The site on the ribosomal silencing factor RsfS posed a mixed chemical problem: hydrophobic side chains lay across its strands, with charged and polar groups among and around them. A nanobody had to cover the greasy surface without leaving those groups buried and unpaired.

Target sequence: MKNNKISHKNKNDLILNTIVEKTLDVGKAENIISISLNGKSSIADHMIIASGTSARHVSALANQLSRKLKKEGYTILSIQGQSEANWVLVDAGDVIIHLFRPEVRDFYNLDKMWLTPQDGIEI

Starting nanobody: QVQLVESGGGLVQAGGSLRLSCAASGSDYIILVEGWYRQAPGKQRELVATIFIDGIINYADSVKGRFTISRDNAKNTVYLQMNSLKPEDTAVYYCRHSIYTRGGTSAYWGQGTQVTVSS

Structure prediction before any mutation:
Amino acid sequence: MKNNKISHKNKNDLILNTIVEKTLDVGKAENIISISLNGKSSIADHMIIASGTSARHVSALANQLSRKLKKEGYTILSIQGQSEANWVLVDAGDVIIHLFRPEVRDFYNLDKMWLTPQDGIEI
Amino acid sequence: QVQLVESGGGLVQAGGSLRLSCAASGSDYIILVEGWYRQAPGKQRELVATIFIDGIINYADSVKGRFTISRDNAKNTVYLQMNSLKPEDTAVYYCRHSIYTRGGTSAYWGQGTQVTVSS
């Protein structure tokens, strides 16, 4: 039998983006921004970027997001950077989420040290 | 898998302008940070400008007000507009991007393009 009953992929993508934004808002994330990846990447539809107020808060946001998405039936492909929680990347397939600490400017300058942070984003 | 190709370098008189381009090829990636670096003979490679996925832009102090980084999302290309060029800007310019490929985050470098500013 064909998978025609899942033809509402466009609606599922909008629902995923909405679930992520609402989960981050409920978790008190700051400066939530949604960026369309149309024309930028073939692997996802949206990038959502938000800040937590501390590494602990960033880690909590990532956990809350992971639990909510799994409960709603979405697959999380990877979570990177959660041990240090300076920059956490959550790959939910069609939506990629980045969670930052407020002092992430030092993290943005990691090029001066090396490309792979010791406790940052990794496989 | 991902290749970065710079173009737009050349010889220009002091006070002139050049526009560098960096085109990213391939698929199945997300660019997190786009950047331009330069290396003059006998010197260490130095940051010129970066643009992050959230739109935050940083410039080296030596180029602020003269250089502008921008991107064209439809062409997967980042630009460096270089105005009011000085002989001290003479260097090989490299684009370098931090890229997520679902196997992890890595930096990718172009092969470089020569910029020579004559006095």

Numbering runs sequentially along each chain, without an antibody scheme. All structures and outcomes were computed, not measured, and reflect how a structure predictor rated each variant's interface.

## Round 1: positions 52 and 102

The nanobody received histidine in place of Phe52, which rested on target Tyr108, and tyrosine in place of Arg102. That CDR3 arginine formed a salt bridge with target Asp91 and hydrogen bonds to the Ile43 and Gly93 backbone. The variant ranked far lower, with no reliable pose. Tyrosine cannot supply the charge pairing, a plausible cause, though either substitution could have contributed.

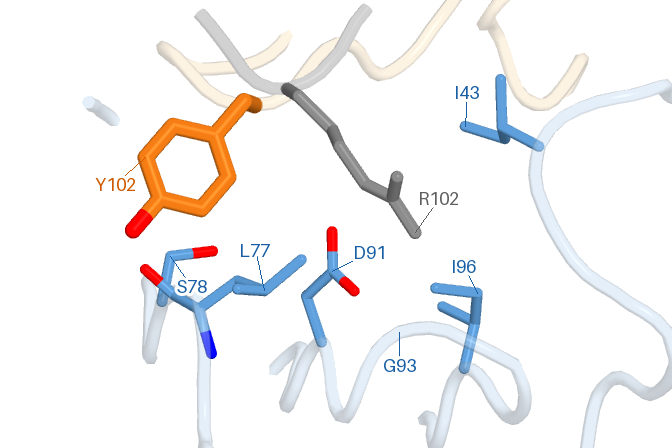
Tyrosine (orange) in place of Arg102 (gray), overlaid on the earlier pose near target Ile43, Asp91 and Gly93 (blue). These views use one predicted model apiece and draw its polar contacts as dashes; some don't hold up in repeat predictions, and the text doesn't count them.

## Round 2: positions 96 and 100

Tyrosine in place of Arg96, which paired with target Asp111, came with arginine in place of Tyr100, which lay on target Leu89 and hydrogen-bonded to Ser78 and Asp91. The modelled interaction became much weaker, and the placement uncertain. Giving up a salt bridge and an aromatic contact together may explain it.

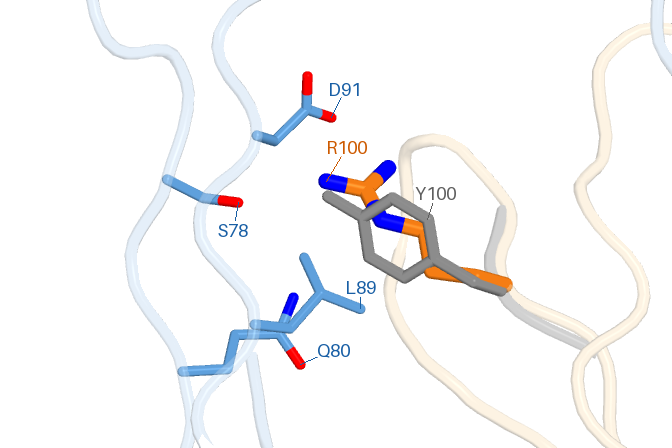
Arginine in place of Tyr100, overlaid on the earlier pose near target Ser78, Leu89 and Asp91.

## Round 3: positions 30 and 52

This variant carried asparagine in place of both Ile30 and Phe52. The isoleucine, in CDR1, sat against target Ile43, Met47 and Ile96, and the phenylalanine against Tyr108. It ranked far lower and found no convincing pose. Small polar amides were probably poor partners for these hydrophobic surfaces.

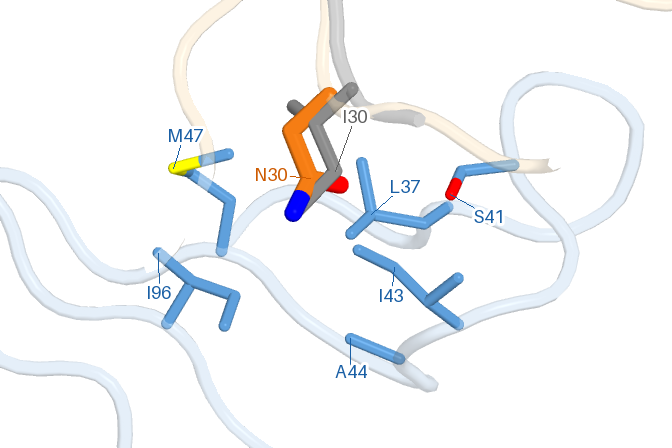
Asparagine in place of Ile30, overlaid on the earlier pose near target Ile43, Met47 and Ile96.

## Round 4: positions 30 and 100

Phenylalanine in place of Ile30 altered the same CDR1 contact, while isoleucine in place of Tyr100 changed the residue on target Leu89 and Asp91. The ranking fell steeply, leaving no dependable pose. A rigid ring may have fitted poorly at 30, and isoleucine lacked the tyrosine's hydrogen-bonding hydroxyl.

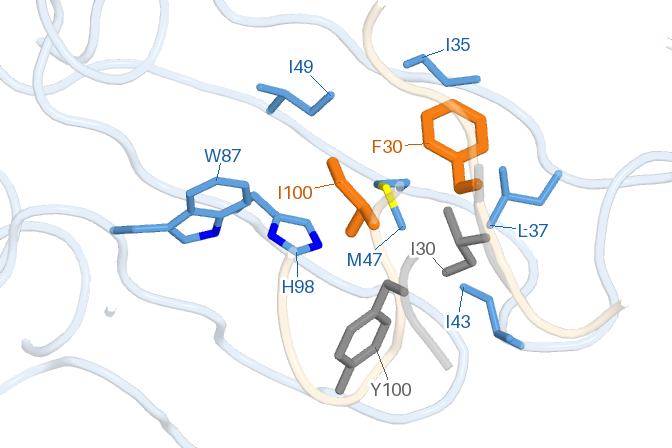
Phenylalanine in place of Ile30 and isoleucine in place of Tyr100, with target Ile43, Met47 and Trp87.

## Round 5: positions 29 and 54

Next came phenylalanine in place of Tyr29, which made a backbone hydrogen bond with target Ser41, and arginine in place of Asp54, a CDR2 residue that grazed target Ile35 and Ile49. The modelled interaction weakened greatly, with no trustworthy placement. The old contacts did not explain this, although the charge reversal was the more drastic change.

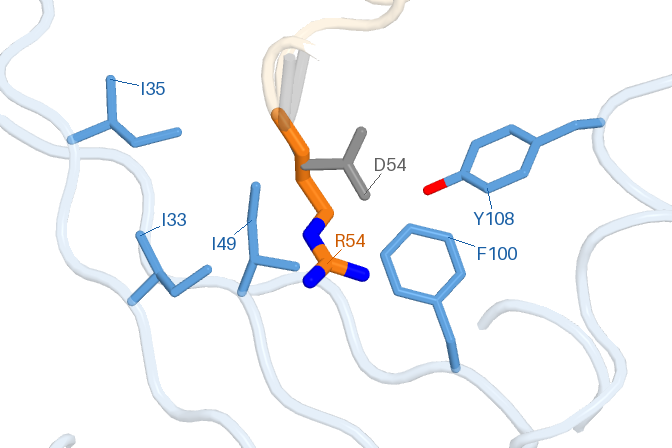
Arginine in place of Asp54, overlaid on the earlier pose near target Ile35 and Ile49.

## Round 6: positions 28 and 102

Tyrosine went in place of both Asp28, which hydrogen-bonded to target Ser42 and touched Ile43, and Arg102, the partner of target Asp91. This variant ranked much lower and could not be placed reliably. Losing the arginine, as in round 1, was a likely factor.

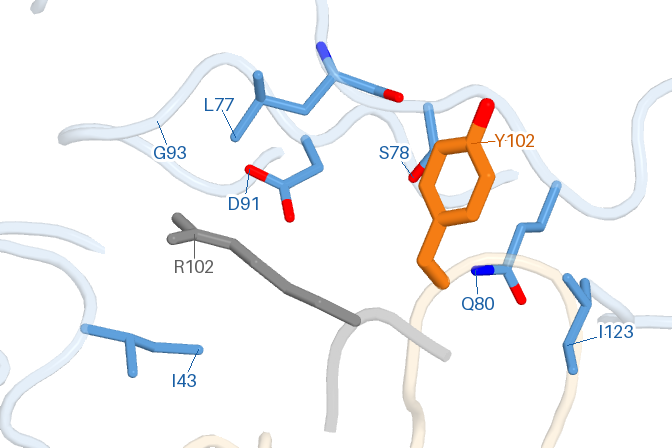
Tyrosine in place of Arg102, overlaid on the earlier pose near target Ile43, Leu77 and Asp91.

## Round 7: positions 30 and 54

Valine in place of Ile30, on the target's Ile43, Met47 and Ile96 patch, was paired with proline in place of the lightly engaged Asp54. The ranking was essentially unchanged, so the starting design stayed. In a shifted pose, valine kept only Ile43, proline met target Ile49, and binder Phe52 and Ile53 reached target Trp87. Gains and losses apparently balanced.

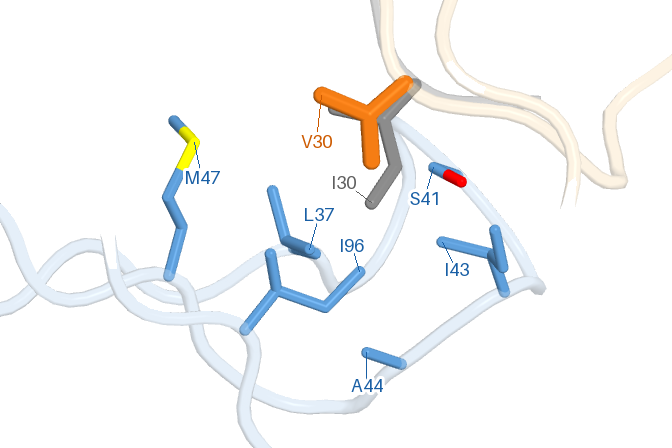
Valine in place of Ile30, with target Ile43, Met47 and Ile96.

## Round 8: positions 30 and 102

Phenylalanine in place of Ile30, on that same patch, was combined with tyrosine in place of the salt-bridging Arg102. The modelled interaction was far weaker, and no clear pose emerged. Both substitutions had appeared in poorly ranked variants, but neither alone, so their shares remained unknown.

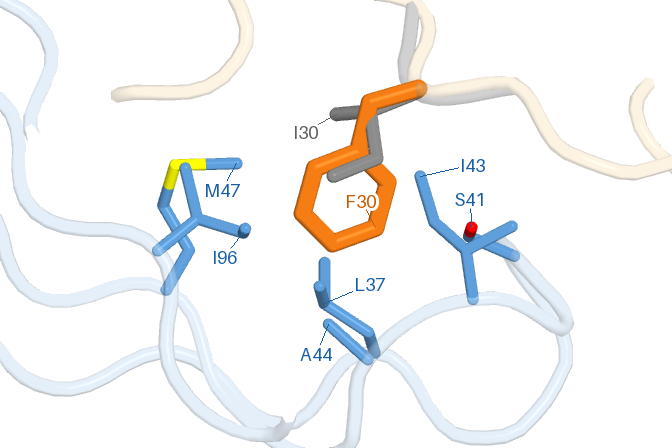
Phenylalanine in place of Ile30, overlaid on the earlier pose near target Ile43, Met47 and Ile96.

## Round 9: positions 104 and 107

CDR3 received tyrosine in place of Gly104, which brushed target Gln80, and proline in place of Ala107, which had no steady contact. The variant ranked higher and became the best design so far. Tyrosine still only brushed Gln80, while proline met target Glu122. Binder Phe52 and Ile53 gained target Trp87, and Ile53 also His98, though binder Ile30 lost Met47. Removing a glycine and adding a proline may have stiffened the loop helpfully.

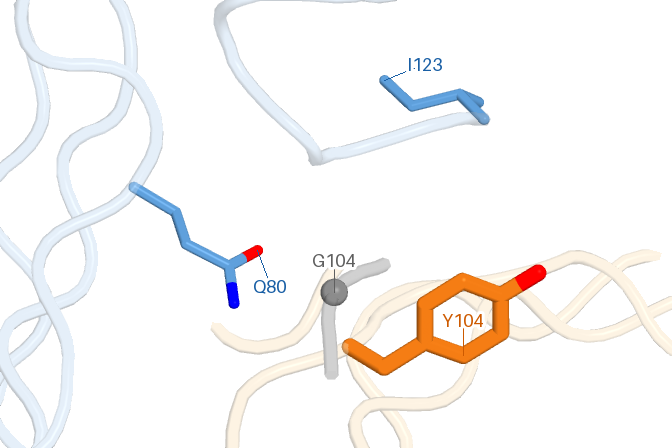
Tyrosine in place of Gly104, with target Gln80 and Ile123.

## Round 10: positions 96 and 102

On this new background, leucine went in place of Arg96, now hydrogen-bonded to the backbone of target Ile123, and serine in place of Arg102, still paired with target Asp91. The ranking dropped sharply, with no credible pose. Neither replacement offered arginine's charge or reach, which probably mattered.

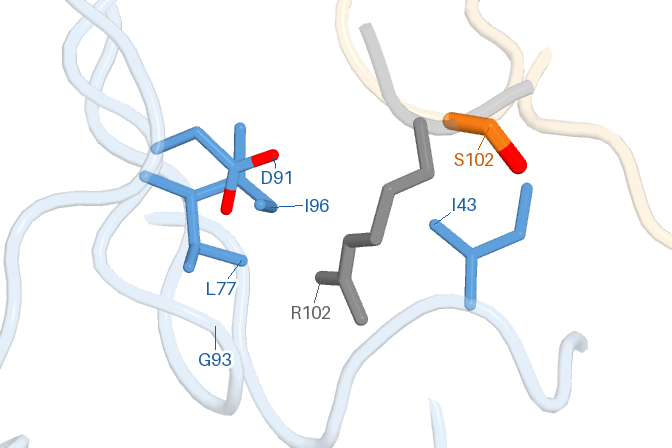
Serine in place of Arg102, with target Ile43, Asp91 and Gly93.

## Round 11: positions 56 and 102

Leucine in place of Ile56, which leaned on target Arg105, accompanied glutamine in place of Arg102, the Asp91 partner. The modelled interaction got much weaker and the pose was unresolved. With so conservative a change at 56, suspicion fell on glutamine, which can donate hydrogen bonds but carries no charge.

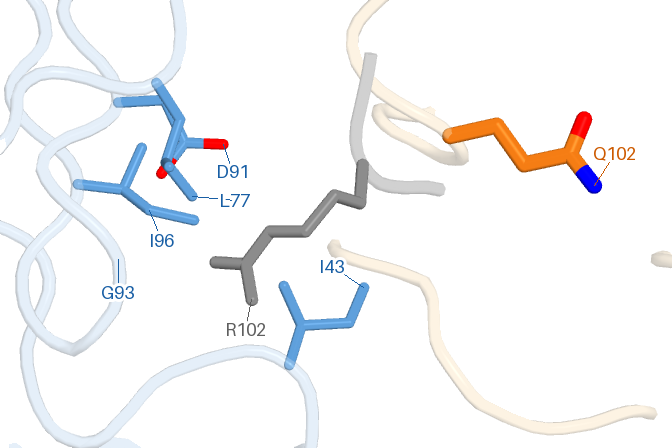
Glutamine in place of Arg102, with target Ile43, Asp91 and Gly93.

## Round 12: positions 30 and 54

The substitutions were valine in place of Ile30, now touching target Leu37, Ile43 and Ile96, and serine in place of Asp54, now against target Ile49. The variant ranked lower. Valine again held only Ile43, serine scarcely reached Ile49, and as the pose moved, binder Phe52 and Ile56 lost target Arg105. The shorter side chains probably left the interface underfilled.

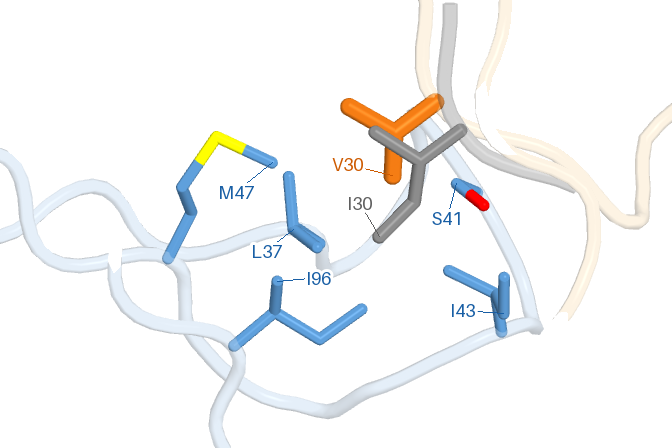
Valine in place of Ile30, with target Leu37, Ile43 and Ile96.

## Round 13: positions 29 and 52

Phenylalanine in place of Tyr29, beside target Ser41, joined tyrosine in place of Phe52, which contacted target Trp87, Arg105, Leu110 and Ile123. The design ranked far lower, without a settled pose. The added hydroxyl at 52 may have been hard to bury, but phenylalanine at 29 also featured in round 5 and could have been responsible.

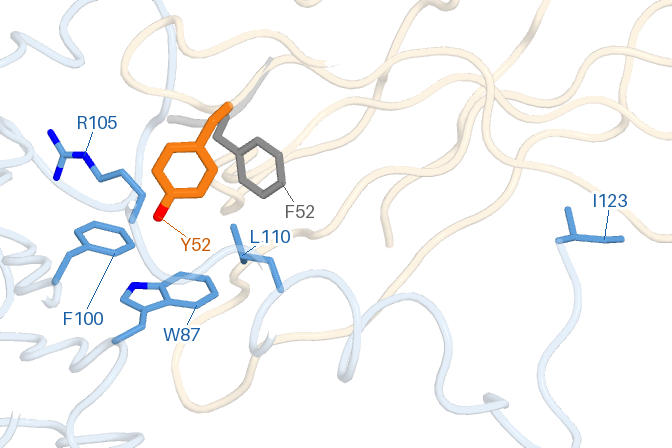
Tyrosine in place of Phe52, with target Trp87, Arg105, Leu110 and Ile123.

## Round 14: positions 30 and 52

Methionine in place of Ile30, on target Leu37, Ile43 and Ile96, was tried with leucine in place of Phe52, on Trp87 and its neighbours. The modelled interaction grew stronger, and both substitutions were kept. In a shifted pose, methionine retained those three contacts and added target Met47 and His98, leucine kept only Arg105, and binder Tyr100 gained target Ile96. A long, flexible side chain plausibly filled the patch better than valine or a rigid ring, though leucine's contribution could not be separated.

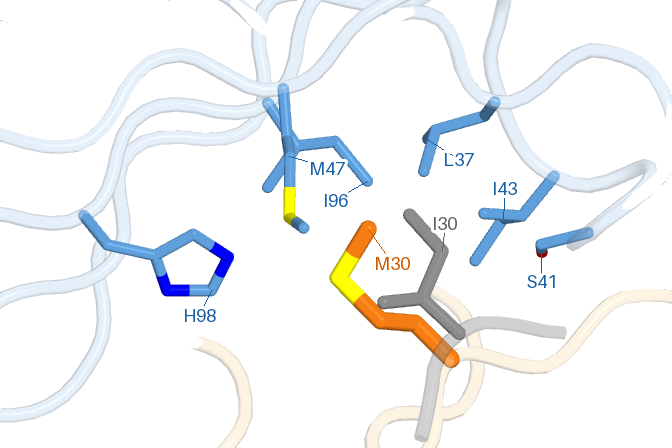
Methionine in place of Ile30, with target Leu37, Ile43, Met47, Ile96 and His98.

## Round 15: positions 34 and 56

This round put methionine in place of Glu34, which had no steady target contact, and tyrosine in place of Ile56, against target Arg105. It ranked higher, giving a new best design so far. Tyrosine lay against target Arg105 and Asp106 and hydrogen-bonded to the latter, while methionine made no steady contact. Binder Arg102 gained a hydrogen bond to the target's Gly93 backbone, but binder Asp28 and Tyr29 lost theirs to Ser42 and Ser41. A ring with a polar tip seemed suited to this charged helix, although an indirect effect from position 34 remained possible.

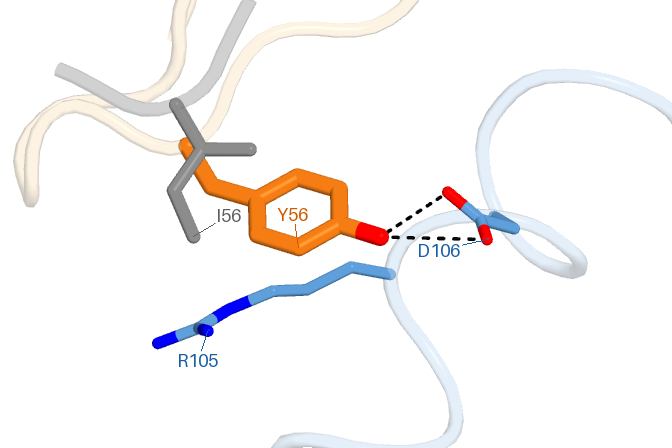
Tyrosine in place of Ile56, with target Arg105 and Asp106.

## Round 16: positions 100 and 101

Lysine in place of Tyr100 came with valine in place of Thr101. The tyrosine touched target Ile43, Gln80, Leu89 and Ile96 and hydrogen-bonded to Asp91, while the threonine only skimmed Ile43. The modelled interaction weakened drastically, with no reliable pose. Like arginine and isoleucine earlier, lysine probably could not replace a ring and hydroxyl together.

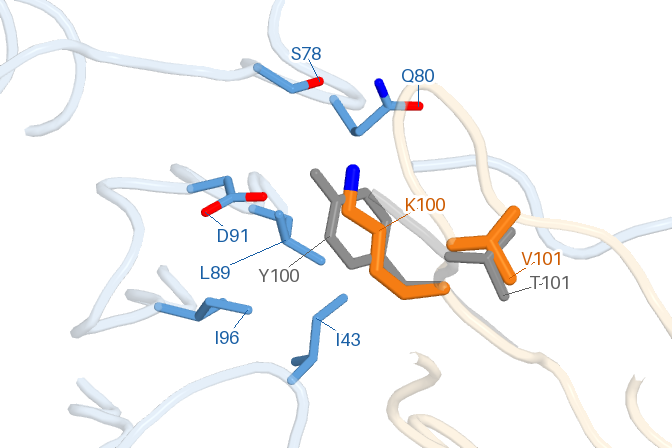
Lysine in place of Tyr100 and valine in place of Thr101, overlaid on the earlier pose near target Ile43, Leu89 and Asp91.

## Round 17: positions 28 and 32

CDR1 received isoleucine in place of Asp28, by now only grazing target residues 41 to 43, and phenylalanine in place of Leu32, which nestled against target Trp87, Leu89 and Ile121. The variant ranked far lower and had no convincing placement. Crowding at 32 was plausible, but losing Asp28 had also accompanied a steep fall in round 6.

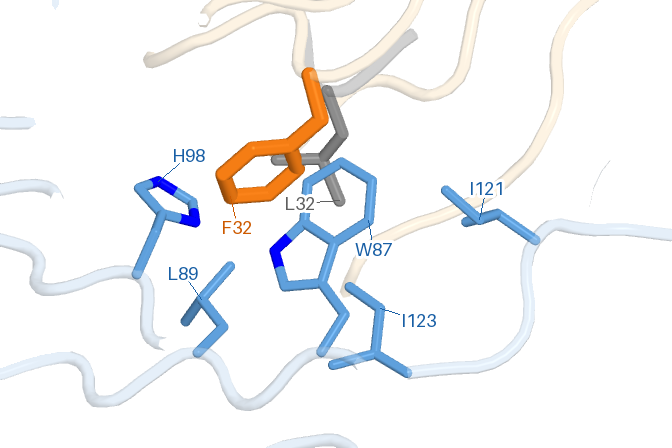
Phenylalanine in place of Leu32, overlaid on the earlier pose near target Trp87, Leu89 and Ile121.

## The resulting design

The overall best came from round 15 and carried Met30, Met34, Leu52, Tyr56, Tyr104 and Pro107. It ranked far higher than the start, with moderate confidence in its predicted interface.

Final nanobody: QVQLVESGGGLVQAGGSLRLSCAASGSDYMILVMGWYRQAPGKQRELVATILIDGYINYADSVKGRFTISRDNAKNTVYLQMNSLKPEDTAVYYCRHSIYTRGYTSPYWGQGTQVTVSS

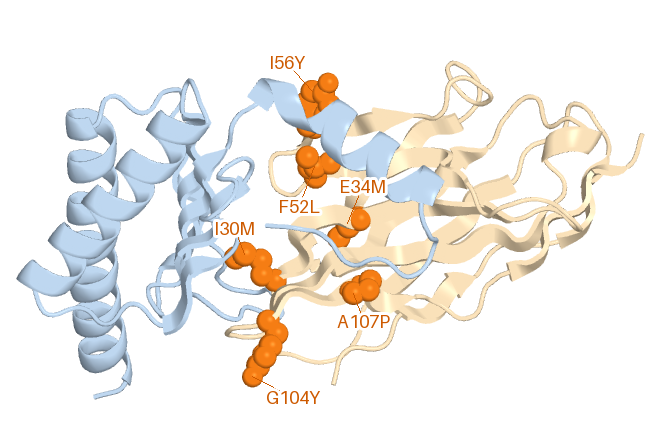
The final complex, with the target pale blue, the nanobody pale orange and the changed side chains as orange spheres.

## What this target wants

The predictions favored arginine at binder position 102 and tyrosine at 100, both engaging target Asp91, with the tyrosine also covering Leu89 and Ile96. They favored aliphatic side chains on the hydrophobic face: Met30 over target Ile43, Met47 and Ile96, and Leu32, Leu52 and Ile53 around target Trp87. At the target's helix, the preferred design paired Asp54 with Arg105 and Tyr56 with Asp106.

Substitutions came in pairs, so individual preferences remained inferences. The predictions argued against replacing Arg102 or Tyr100, against short, polar or aromatic residues at 30, and against polar ones at 52. More tentatively, they discouraged a ring at 32 and changes to Asp28, Tyr29 or Arg96.